The target is thioredoxin from Bacteroidota.

Target sequence: MIAKFKNIINCKRPVLVDFYADWCGPCKQMPPILKQVKSELTENIKIIKVDVDRNPNIASKYKIRSIPTLMLFKDGELKWSGMGVRPASEVKSIVEQYL

Starting nanobody, numbered sequentially along the chain: QVQLVESGGGSVQAGGSLRLSCAASGQISDLKVVGWFRQAPGKEREGVAALRVSTGFMYYADSVKGRFTVSLDNAKNTVYLQMNSLKPEDTALYYCAAIPKKRRKIPSLDEADYWGQGTQVTVSA

This is the structural model for those sequences.
């Protein structure tokens, strides 16, 4: 839950979080994009998904209103966020800034 | 049974605005998710915008982000799609869709239980 989430993002590796919902059509475009990012960055990145309907406390803490939303954390700190679907090359470039 | 009736379609010049309405026969508060799809001739139906009624979470297709706004008015039992800066590529039949509150598992909106008949939007160059 939120305590587990805080432990996950408190990591020296960058942690990329995909905030989504099952009813969100554009959110379905994110998994293949994130799979590509993971294949290119391998052990240098950790990627997790958070369902905003099942995790309202996490969504509220980070003020999520629009989905999909990507957030990048390092050492428990929010480093970057972006709303909407984004190309794998853009996401990879952003993560590389915090390696 | 919930019926959805769209209105507000029409013809407009590029750069113009239209406001679509989706009136529900039941209470909007009895719905979990409401949203808009569109389909142009020869193209697949695409999701445009949607809103989770209880929380206000929303999405927009990338092609309309910044130009379209989805909203609801509980007093009027109506969901709106405000369309600004219209382009010829926005020409399509626009449908309202809804997932009822009684639905325990929320599916993708393209699997919604209730669909309207659509309202035509035509944008001239």
């Amino acid at each position: 839950m939120i305590a587990k989430f805080k432990n996950i993002i408190n990591c020296k590796r960058p942690v990329l979080v995909d905030f989504y919902a099952d009813w969100c059509g554009p959110c379905k475009q994110m998994p293949p994009i994130l799979k590509q990012v993971k294949s290119e960055l391998t052990e240098n990145i950790k990627i997790i998904k958070v369902d905003v309907d099942r995790n309202p406390n996490i969504a509220s803490k980070y003020k999520i209103r629009s989905i999909p939303t990507l957030m990048l954390f390092k050492d428990g700190e929010l480093k970057w966020s972006g709303m909407g679907v984004r190309p794998a090359s853009e996401v990879k470039s952003i993560v590389e800034q915090y390696l | 049974q919930v019926q959805l009736v769209e209105s507000g379609g029409g013809s407009v010049q590029a750069g113009g605005s239209l406001r679509l309405s989706c009136a529900a026969s039941g209470q909007i508060s009895d719905l979990k998710v409401v949203g808009w799809f569109r389909q142009a001739p020869g193209k697949e139906r695409e999701g445009v915008a949607a809103l989770r009624v209880s929380t206000g979470f929303m999405y927009y297709a990338d092609s309309v982000k910044g130009r379209f706004t989805v909203s609801l008015d509980n007093a009027k039992n109506t969901v709106y799609l405000q369309m600004n800066s219209l382009k010829p590529e926005d020409t399509a039949l626009y449908y309202c869709a809804a997932i009822p509150k009684k639905r325990r598992k929320i599916p993708s909106l393209d699997e919604a239980d209730y669909w309207g008949q659509g309202t035509q939007v035509t944008v001239s160059a």

All structures and binding outcomes described here are computed predictions, not measurements.

## Candidate 1: Phe57→Tyr

The edit Phe57→Tyr, in CDR2, leaves predicted affinity about the same. Both rings lie against the target's Trp23, Val52, Ala59, Ile64 and Arg65, a largely nonpolar patch. The added hydroxyl makes no hydrogen bond to the target, which probably explains why it contributes so little. The starting design remains the baseline.

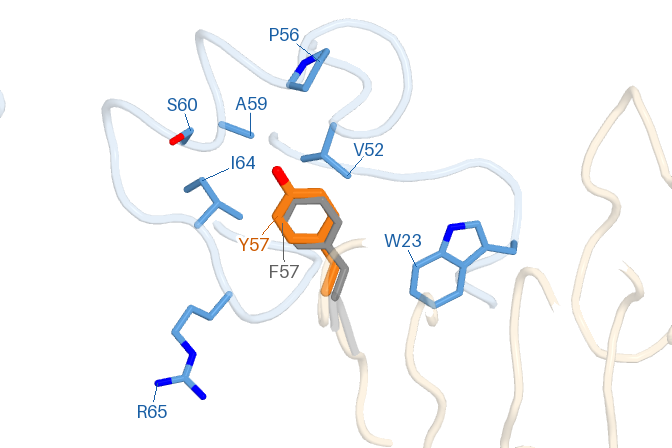
Phe57→Tyr, with the old side chain in gray, the new one in orange and target residues, including Trp23, Val52, Ala59, Ile64 and Arg65, in blue. Each close-up shows one of several predicted models, with close polar atoms joined by dashes; the text counts only contacts that most of the models share.

## Candidate 2: Leu109→Phe

In CDR3, Leu109→Phe is predicted to strengthen binding greatly. Leucine and phenylalanine make the same backbone-to-backbone hydrogen bond with the target's Trp23, so the contacts do not explain the gain. The larger, flat side chain may hold this part of the loop in a better position. Phe109 enters the baseline.

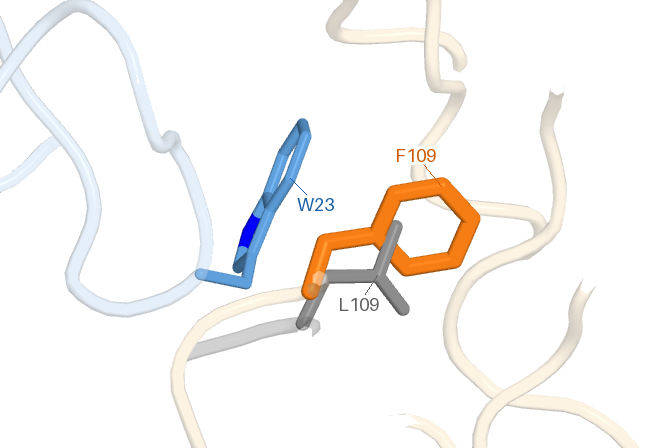
Leu109→Phe beside the target's Trp23.

## Candidate 3: Pro107→Gly

With Pro107→Gly in CDR3, predicted affinity is lower. Proline only grazes the target's Asp22 and Trp23, whereas glycine forms a hydrogen bond between its backbone and that of Trp23. The binder's Lys65 also moves away from the like-charged target Arg86. Both changes look favorable, so the cost may lie in exchanging a rigid residue for a very flexible one. Pro107 stays.

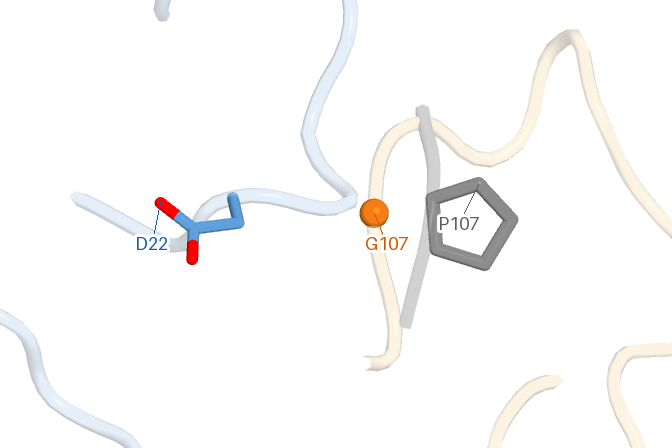
Pro107→Gly near the target's Asp22.

## Candidate 4: Pro107→Tyr

Pro107→Tyr is predicted to diminish binding sharply. In place of proline's light contacts, the tyrosine backbone accepts a hydrogen bond from the target's Lys28, and the binder's Arg52 settles against target Asp53. These gains do not account for the result. Plausibly the loop loses the restraint of the proline ring and must also accommodate a bulky side chain. The baseline is unchanged.

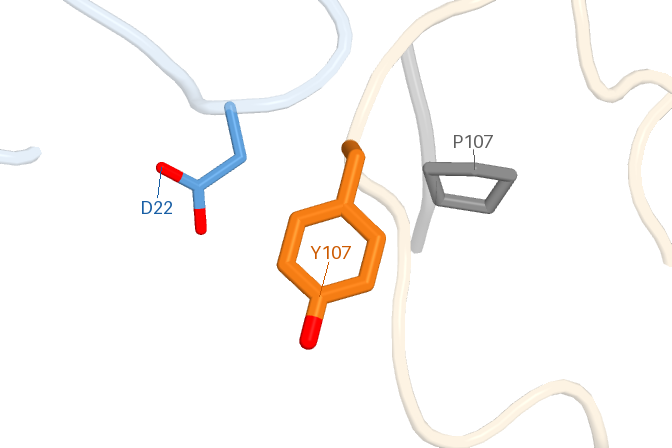
Pro107→Tyr, shown with the target's Asp22.

## Candidate 5: Pro107→Ser

Pro107→Ser, at the same CDR3 site, is predicted to weaken binding. The serine backbone bonds to the target's Lys28 and the binder's Arg52 gains contact with target Asp53, while the binder's Lys65 loses its hydrogen bond to the backbone of target Met83. Glycine, tyrosine and serine each add a hydrogen bond here yet fall short, which suggests that proline matters for the shape it gives the loop. It is retained.

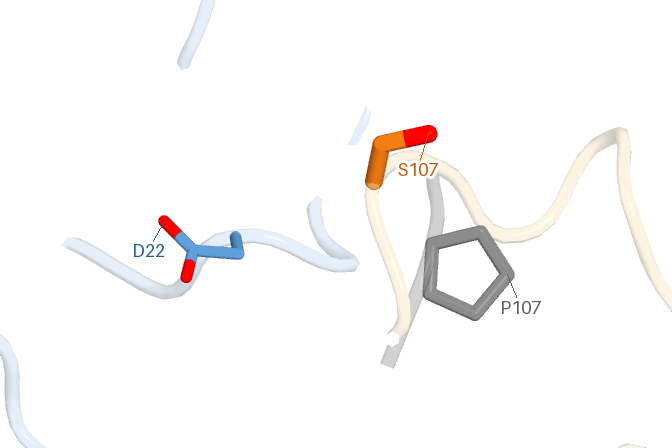
Pro107→Ser and the nearby target residue Asp22.

## Candidate 6: Met58→Tyr

Predicted affinity is higher with Met58→Tyr in CDR2. The backbone hydrogen bonds to the target's Arg65 and Ile67 persist, and the tyrosine now also rests against Arg65 and Ser66. That added surface is a likely source of the gain. Elsewhere, the binder's Lys65 gives up both its bond to the target's Met83 backbone and its unfavorable proximity to target Arg86. Tyr58 joins Phe109 in the baseline.

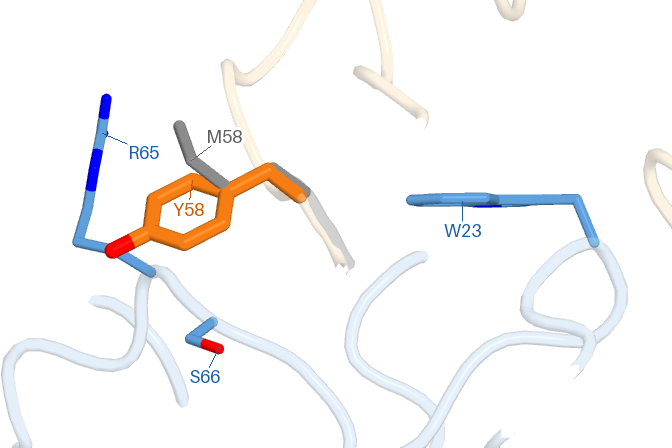
Met58→Tyr with the target's Trp23, Arg65 and Ser66.

## Candidate 7: Ala50→Ile

The CDR2 edit Ala50→Ile gives a much lower predicted affinity. Isoleucine touches the target's Trp23, as alanine does, but the binder's Tyr59 loses its contacts with target Trp23, Cys24 and Ile67. The branched side chain appears too large for the space beside the tryptophan and may push the neighboring surfaces apart. Ala50 is kept.

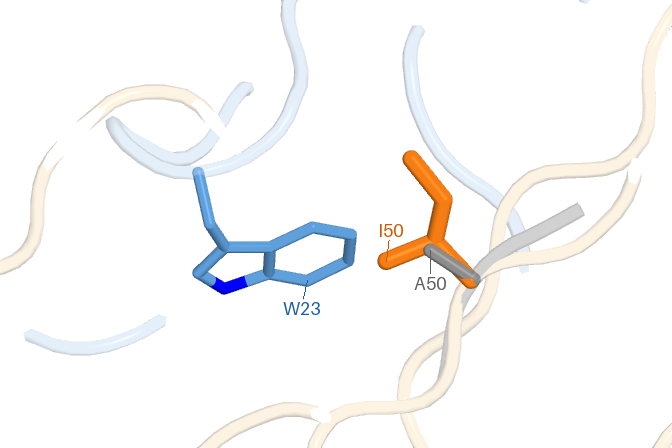
Ala50→Ile next to the target's Trp23.

## Candidate 8: Phe57→Tyr

On a baseline that now carries Tyr58 and Phe109, Phe57→Tyr makes no appreciable difference to predicted binding. The ring keeps its contacts with the target's Trp23, Val52, Ala59, Ile64 and Arg65, although the binder's Tyr59 slips away from target Ile67. The hydroxyl again finds no partner on the target, and the edit is not carried forward.

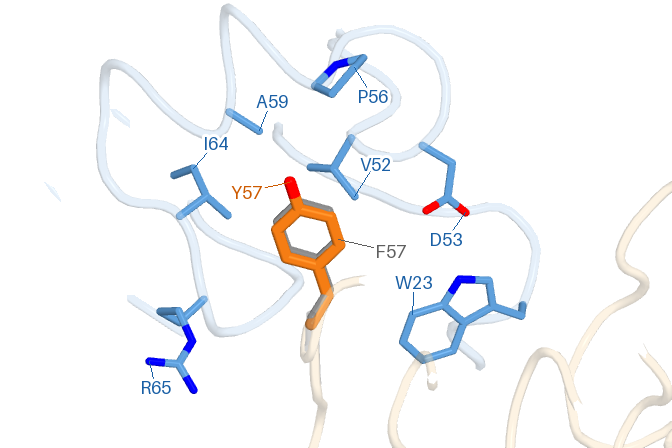
Phe57→Tyr among target residues including Trp23, Val52, Ala59, Ile64 and Arg65.

## Candidate 9: Phe57→Ile

Phe57→Ile is predicted to boost binding. Isoleucine keeps the contacts with the target's Val52, Ile64 and Arg65, gives up Trp23 and Ala59, and reaches Ile67. Meanwhile the binder's Phe109 comes to lie against target Trp23. A compact, branched side chain may fit among these aliphatic residues better than either aromatic ring, and may leave the tryptophan freer to meet CDR3. Ile57 becomes part of the baseline.

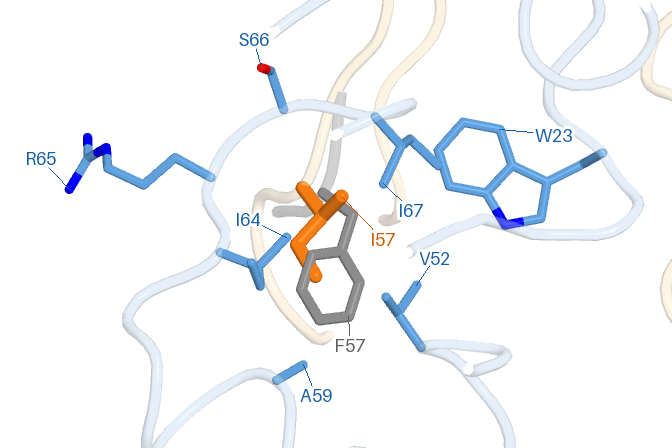
Phe57→Ile with target residues including Trp23, Val52, Ile64, Arg65 and Ile67.

## Candidate 10: Ile99→Glu

Ile99→Glu, in CDR3, lowers predicted affinity. Isoleucine makes only slight contact with the target's Trp23, and glutamate makes no stable contact with the target. The binder's Arg52 gains contact with target Asp53, but Phe109 loses both its backbone hydrogen bond and its packing with Trp23. A charge at this position probably disturbs the nonpolar surroundings that support CDR3 against the tryptophan. The baseline keeps Ile99.

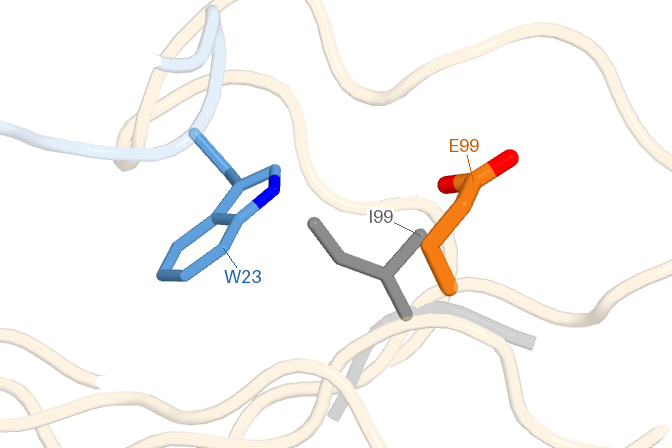
Ile99→Glu near the target's Trp23.

## Candidate 11: Phe109→Leu

The reversion Phe109→Leu is predicted to weaken binding. In the baseline, phenylalanine both lies against the target's Trp23 and shares a backbone hydrogen bond with it, whereas leucine merely brushes that residue. The result agrees with candidate 2 and suggests that the aromatic ring helps seat CDR3 on the tryptophan. Phe109 remains.

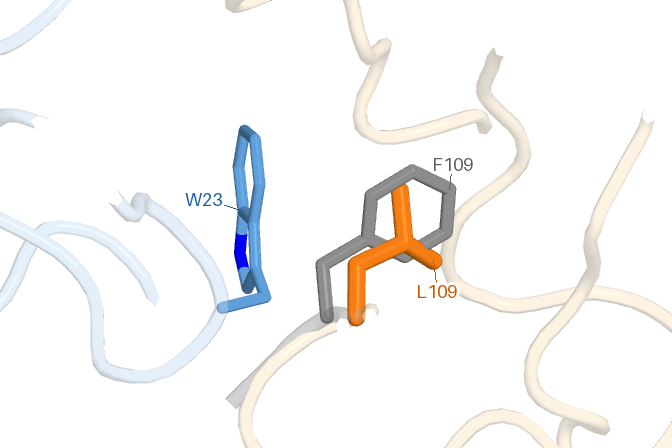
Phe109→Leu beside the target's Trp23.

## Candidate 12: Ala50→Ser

Predicted affinity is far lower with Ala50→Ser in CDR2. Serine still touches the target's Trp23, so the contacts offer no explanation. One possibility is that its hydroxyl is buried against the indole ring without a hydrogen-bonding partner. Taken with the isoleucine result, this suggests that the site needs a side chain that is both small and nonpolar. Alanine stays in place.

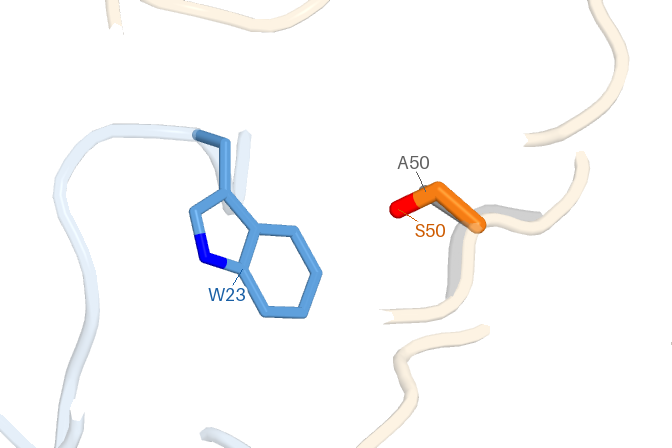
Ala50→Ser against the target's Trp23.

## Candidate 13: Leu51→Val

Leu51→Val, in CDR2, leaves predicted binding essentially unchanged. Either residue has only marginal contact with the target's Trp23. The position seems to contribute little directly to the interface, so a slightly smaller hydrophobic side chain is tolerated. The baseline retains Leu51.

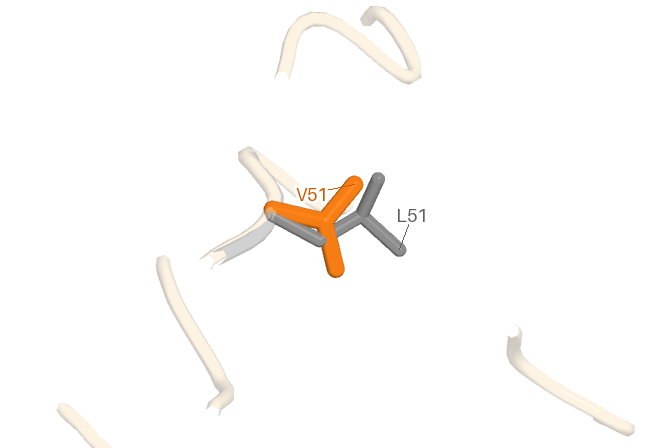
Leu51→Val, with no target residue close enough to be drawn.

## Candidate 14: Arg52→Asn

With Arg52→Asn in CDR2, predicted affinity is comparable to that of the baseline. Arginine lies against the target's Trp23 and forms a salt bridge with Asp53. Asparagine replaces these interactions with a hydrogen bond to Asp53, and the binder's Lys32, in CDR1, moves into contact with the same aspartate. The new interactions may compensate for the old, so the salt bridge itself appears dispensable. Arg52 is kept.

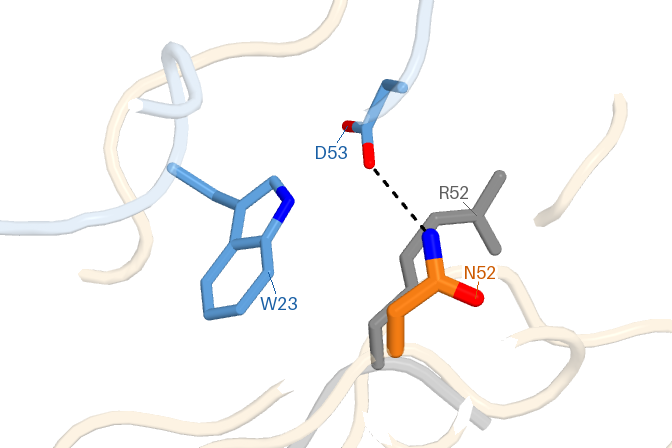
Arg52→Asn with the target's Trp23 and Asp53.

## Candidate 15: Ser108→Tyr

Ser108→Tyr, in CDR3, is predicted to diminish binding. Serine sits lightly by the target's Asp22, Trp23 and Lys28. Tyrosine makes fuller contact with Asp22, Cys24 and Lys28, but the adjacent binder residue, Phe109, no longer lies against Trp23. The bulky ring may shift the loop at a cost that its own contacts do not repay. The edit is dropped.

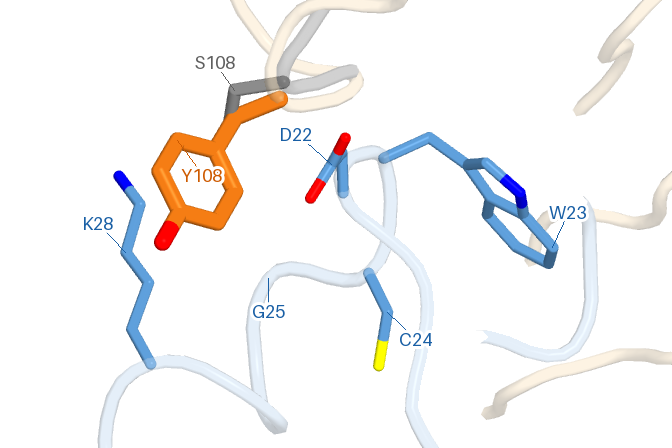
Ser108→Tyr with the target's Asp22, Trp23, Cys24, Gly25 and Lys28.

## Candidate 16: Tyr58→Asn

The CDR2 edit Tyr58→Asn has little effect on predicted affinity. The backbone hydrogen bonds to the target's Arg65 and Ile67 survive. Asparagine gives up tyrosine's packing with Arg65 but stays against Ser66 and adds hydrogen bonds to it, while the binder's Phe109 loses its packing with target Trp23. The gains and losses seem to balance. Both residues engage Ser66, as methionine does not, which may be what matters here. Tyr58 stays in the baseline.

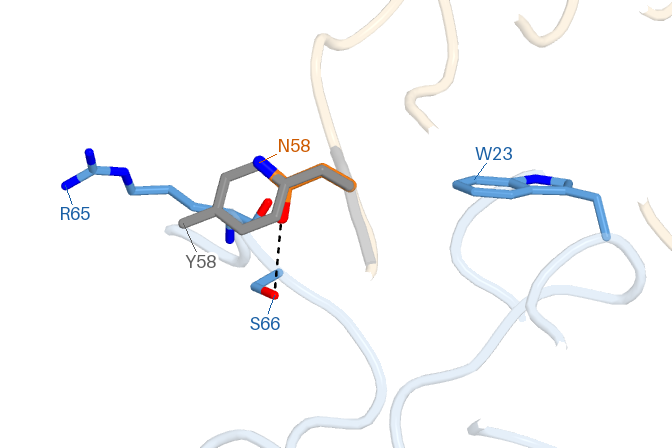
Tyr58→Asn with the target's Trp23, Arg65 and Ser66.

## Candidate 17: Ser108→Asp

For Ser108→Asp in CDR3, predicted affinity is level with the baseline. Where serine makes only faint contacts, aspartate forms a salt bridge with the target's Lys28. Such pairs often yield little at an exposed edge, where water competes for both charges, and the nearby target Asp22 may offset the attraction. Unlike tyrosine, this small residue leaves the contacts of the binder's Phe109 intact. Ser108 is retained.

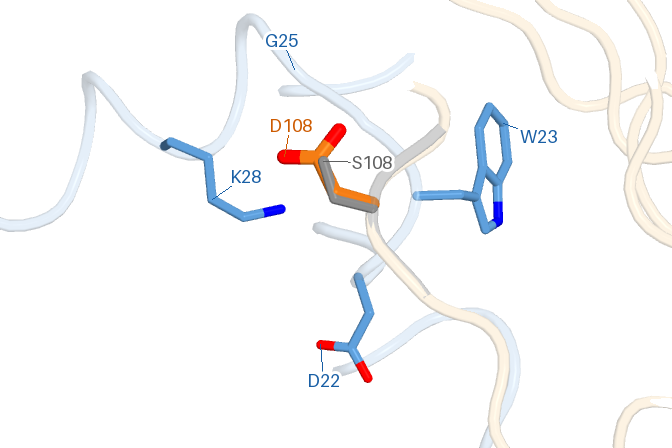
Ser108→Asp with the target's Asp22, Trp23, Gly25 and Lys28.

## Candidate 18: Tyr59→Val

Tyr59→Val, in CDR2, is predicted neither to strengthen nor to weaken binding appreciably. Valine touches the same target residues as tyrosine, namely Trp23, Cys24, Pro26 and Ile67, and the binder's Ile57 gains contact with target Ser66. Nonpolar coverage of this patch appears to be enough, without an aromatic ring or a hydroxyl. The baseline keeps Tyr59.

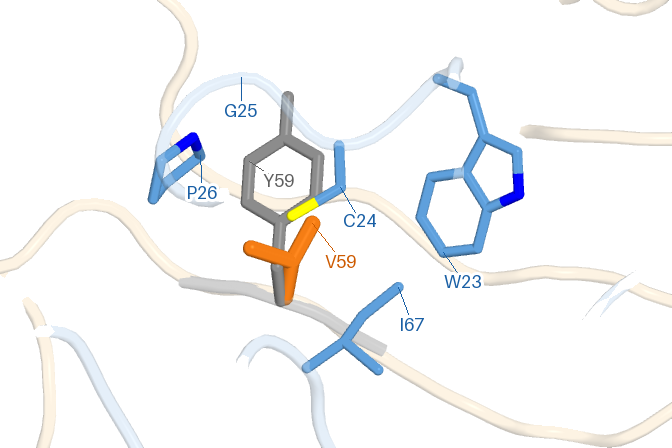
Tyr59→Val with the target's Trp23, Cys24, Gly25, Pro26 and Ile67.

## Final design

The best design overall is candidate 9, which carries Phe57→Ile, Met58→Tyr and Leu109→Phe. Its predicted affinity is much higher than that of the starting nanobody, and its interface is modelled with confidence.

Final sequence: QVQLVESGGGSVQAGGSLRLSCAASGQISDLKVVGWFRQAPGKEREGVAALRVSTGIYYYADSVKGRFTVSLDNAKNTVYLQMNSLKPEDTALYYCAAIPKKRRKIPSFDEADYWGQGTQVTVSA

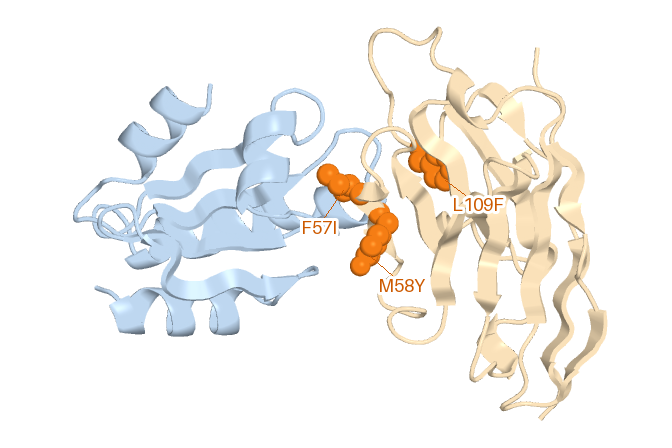
The final complex, with the target in pale blue, the binder in pale orange and the side chains that differ from the start as orange spheres.

## What the predictions favor

The predictions favor a binder that surrounds the target's Trp23 with a close-fitting, mostly nonpolar surface. In the final design, the binder's Val33, Ala50, Arg52, Tyr59, Ile106 and Phe109 all lie against this residue. Position 50 is best left as alanine, position 109 prefers phenylalanine to leucine, and position 59 accepts tyrosine or valine. Ile99 and Pro107 have little direct contact but appear to support the CDR3 loop.

The other anchor is CDR2 along target residues 64 to 67. Binder position 57 favors isoleucine over an aromatic ring for the patch formed by the target's Val52, Ile64, Arg65 and Ile67. Position 58 supplies backbone hydrogen bonds to Arg65 and Ile67, and does well with a side chain that engages Ser66, whether tyrosine or asparagine. Opposite the target's Asp53, either arginine or asparagine serves at binder position 52.

The changes to avoid are added bulk or polarity at binder position 50, a negative charge at 99, replacement of the proline at 107 and a large ring at 108. Extra hydrogen bonds or a salt bridge to the target's Lys28 bring no predicted gain in these candidates, so the fit around Trp23 and along residues 64 to 67 takes priority.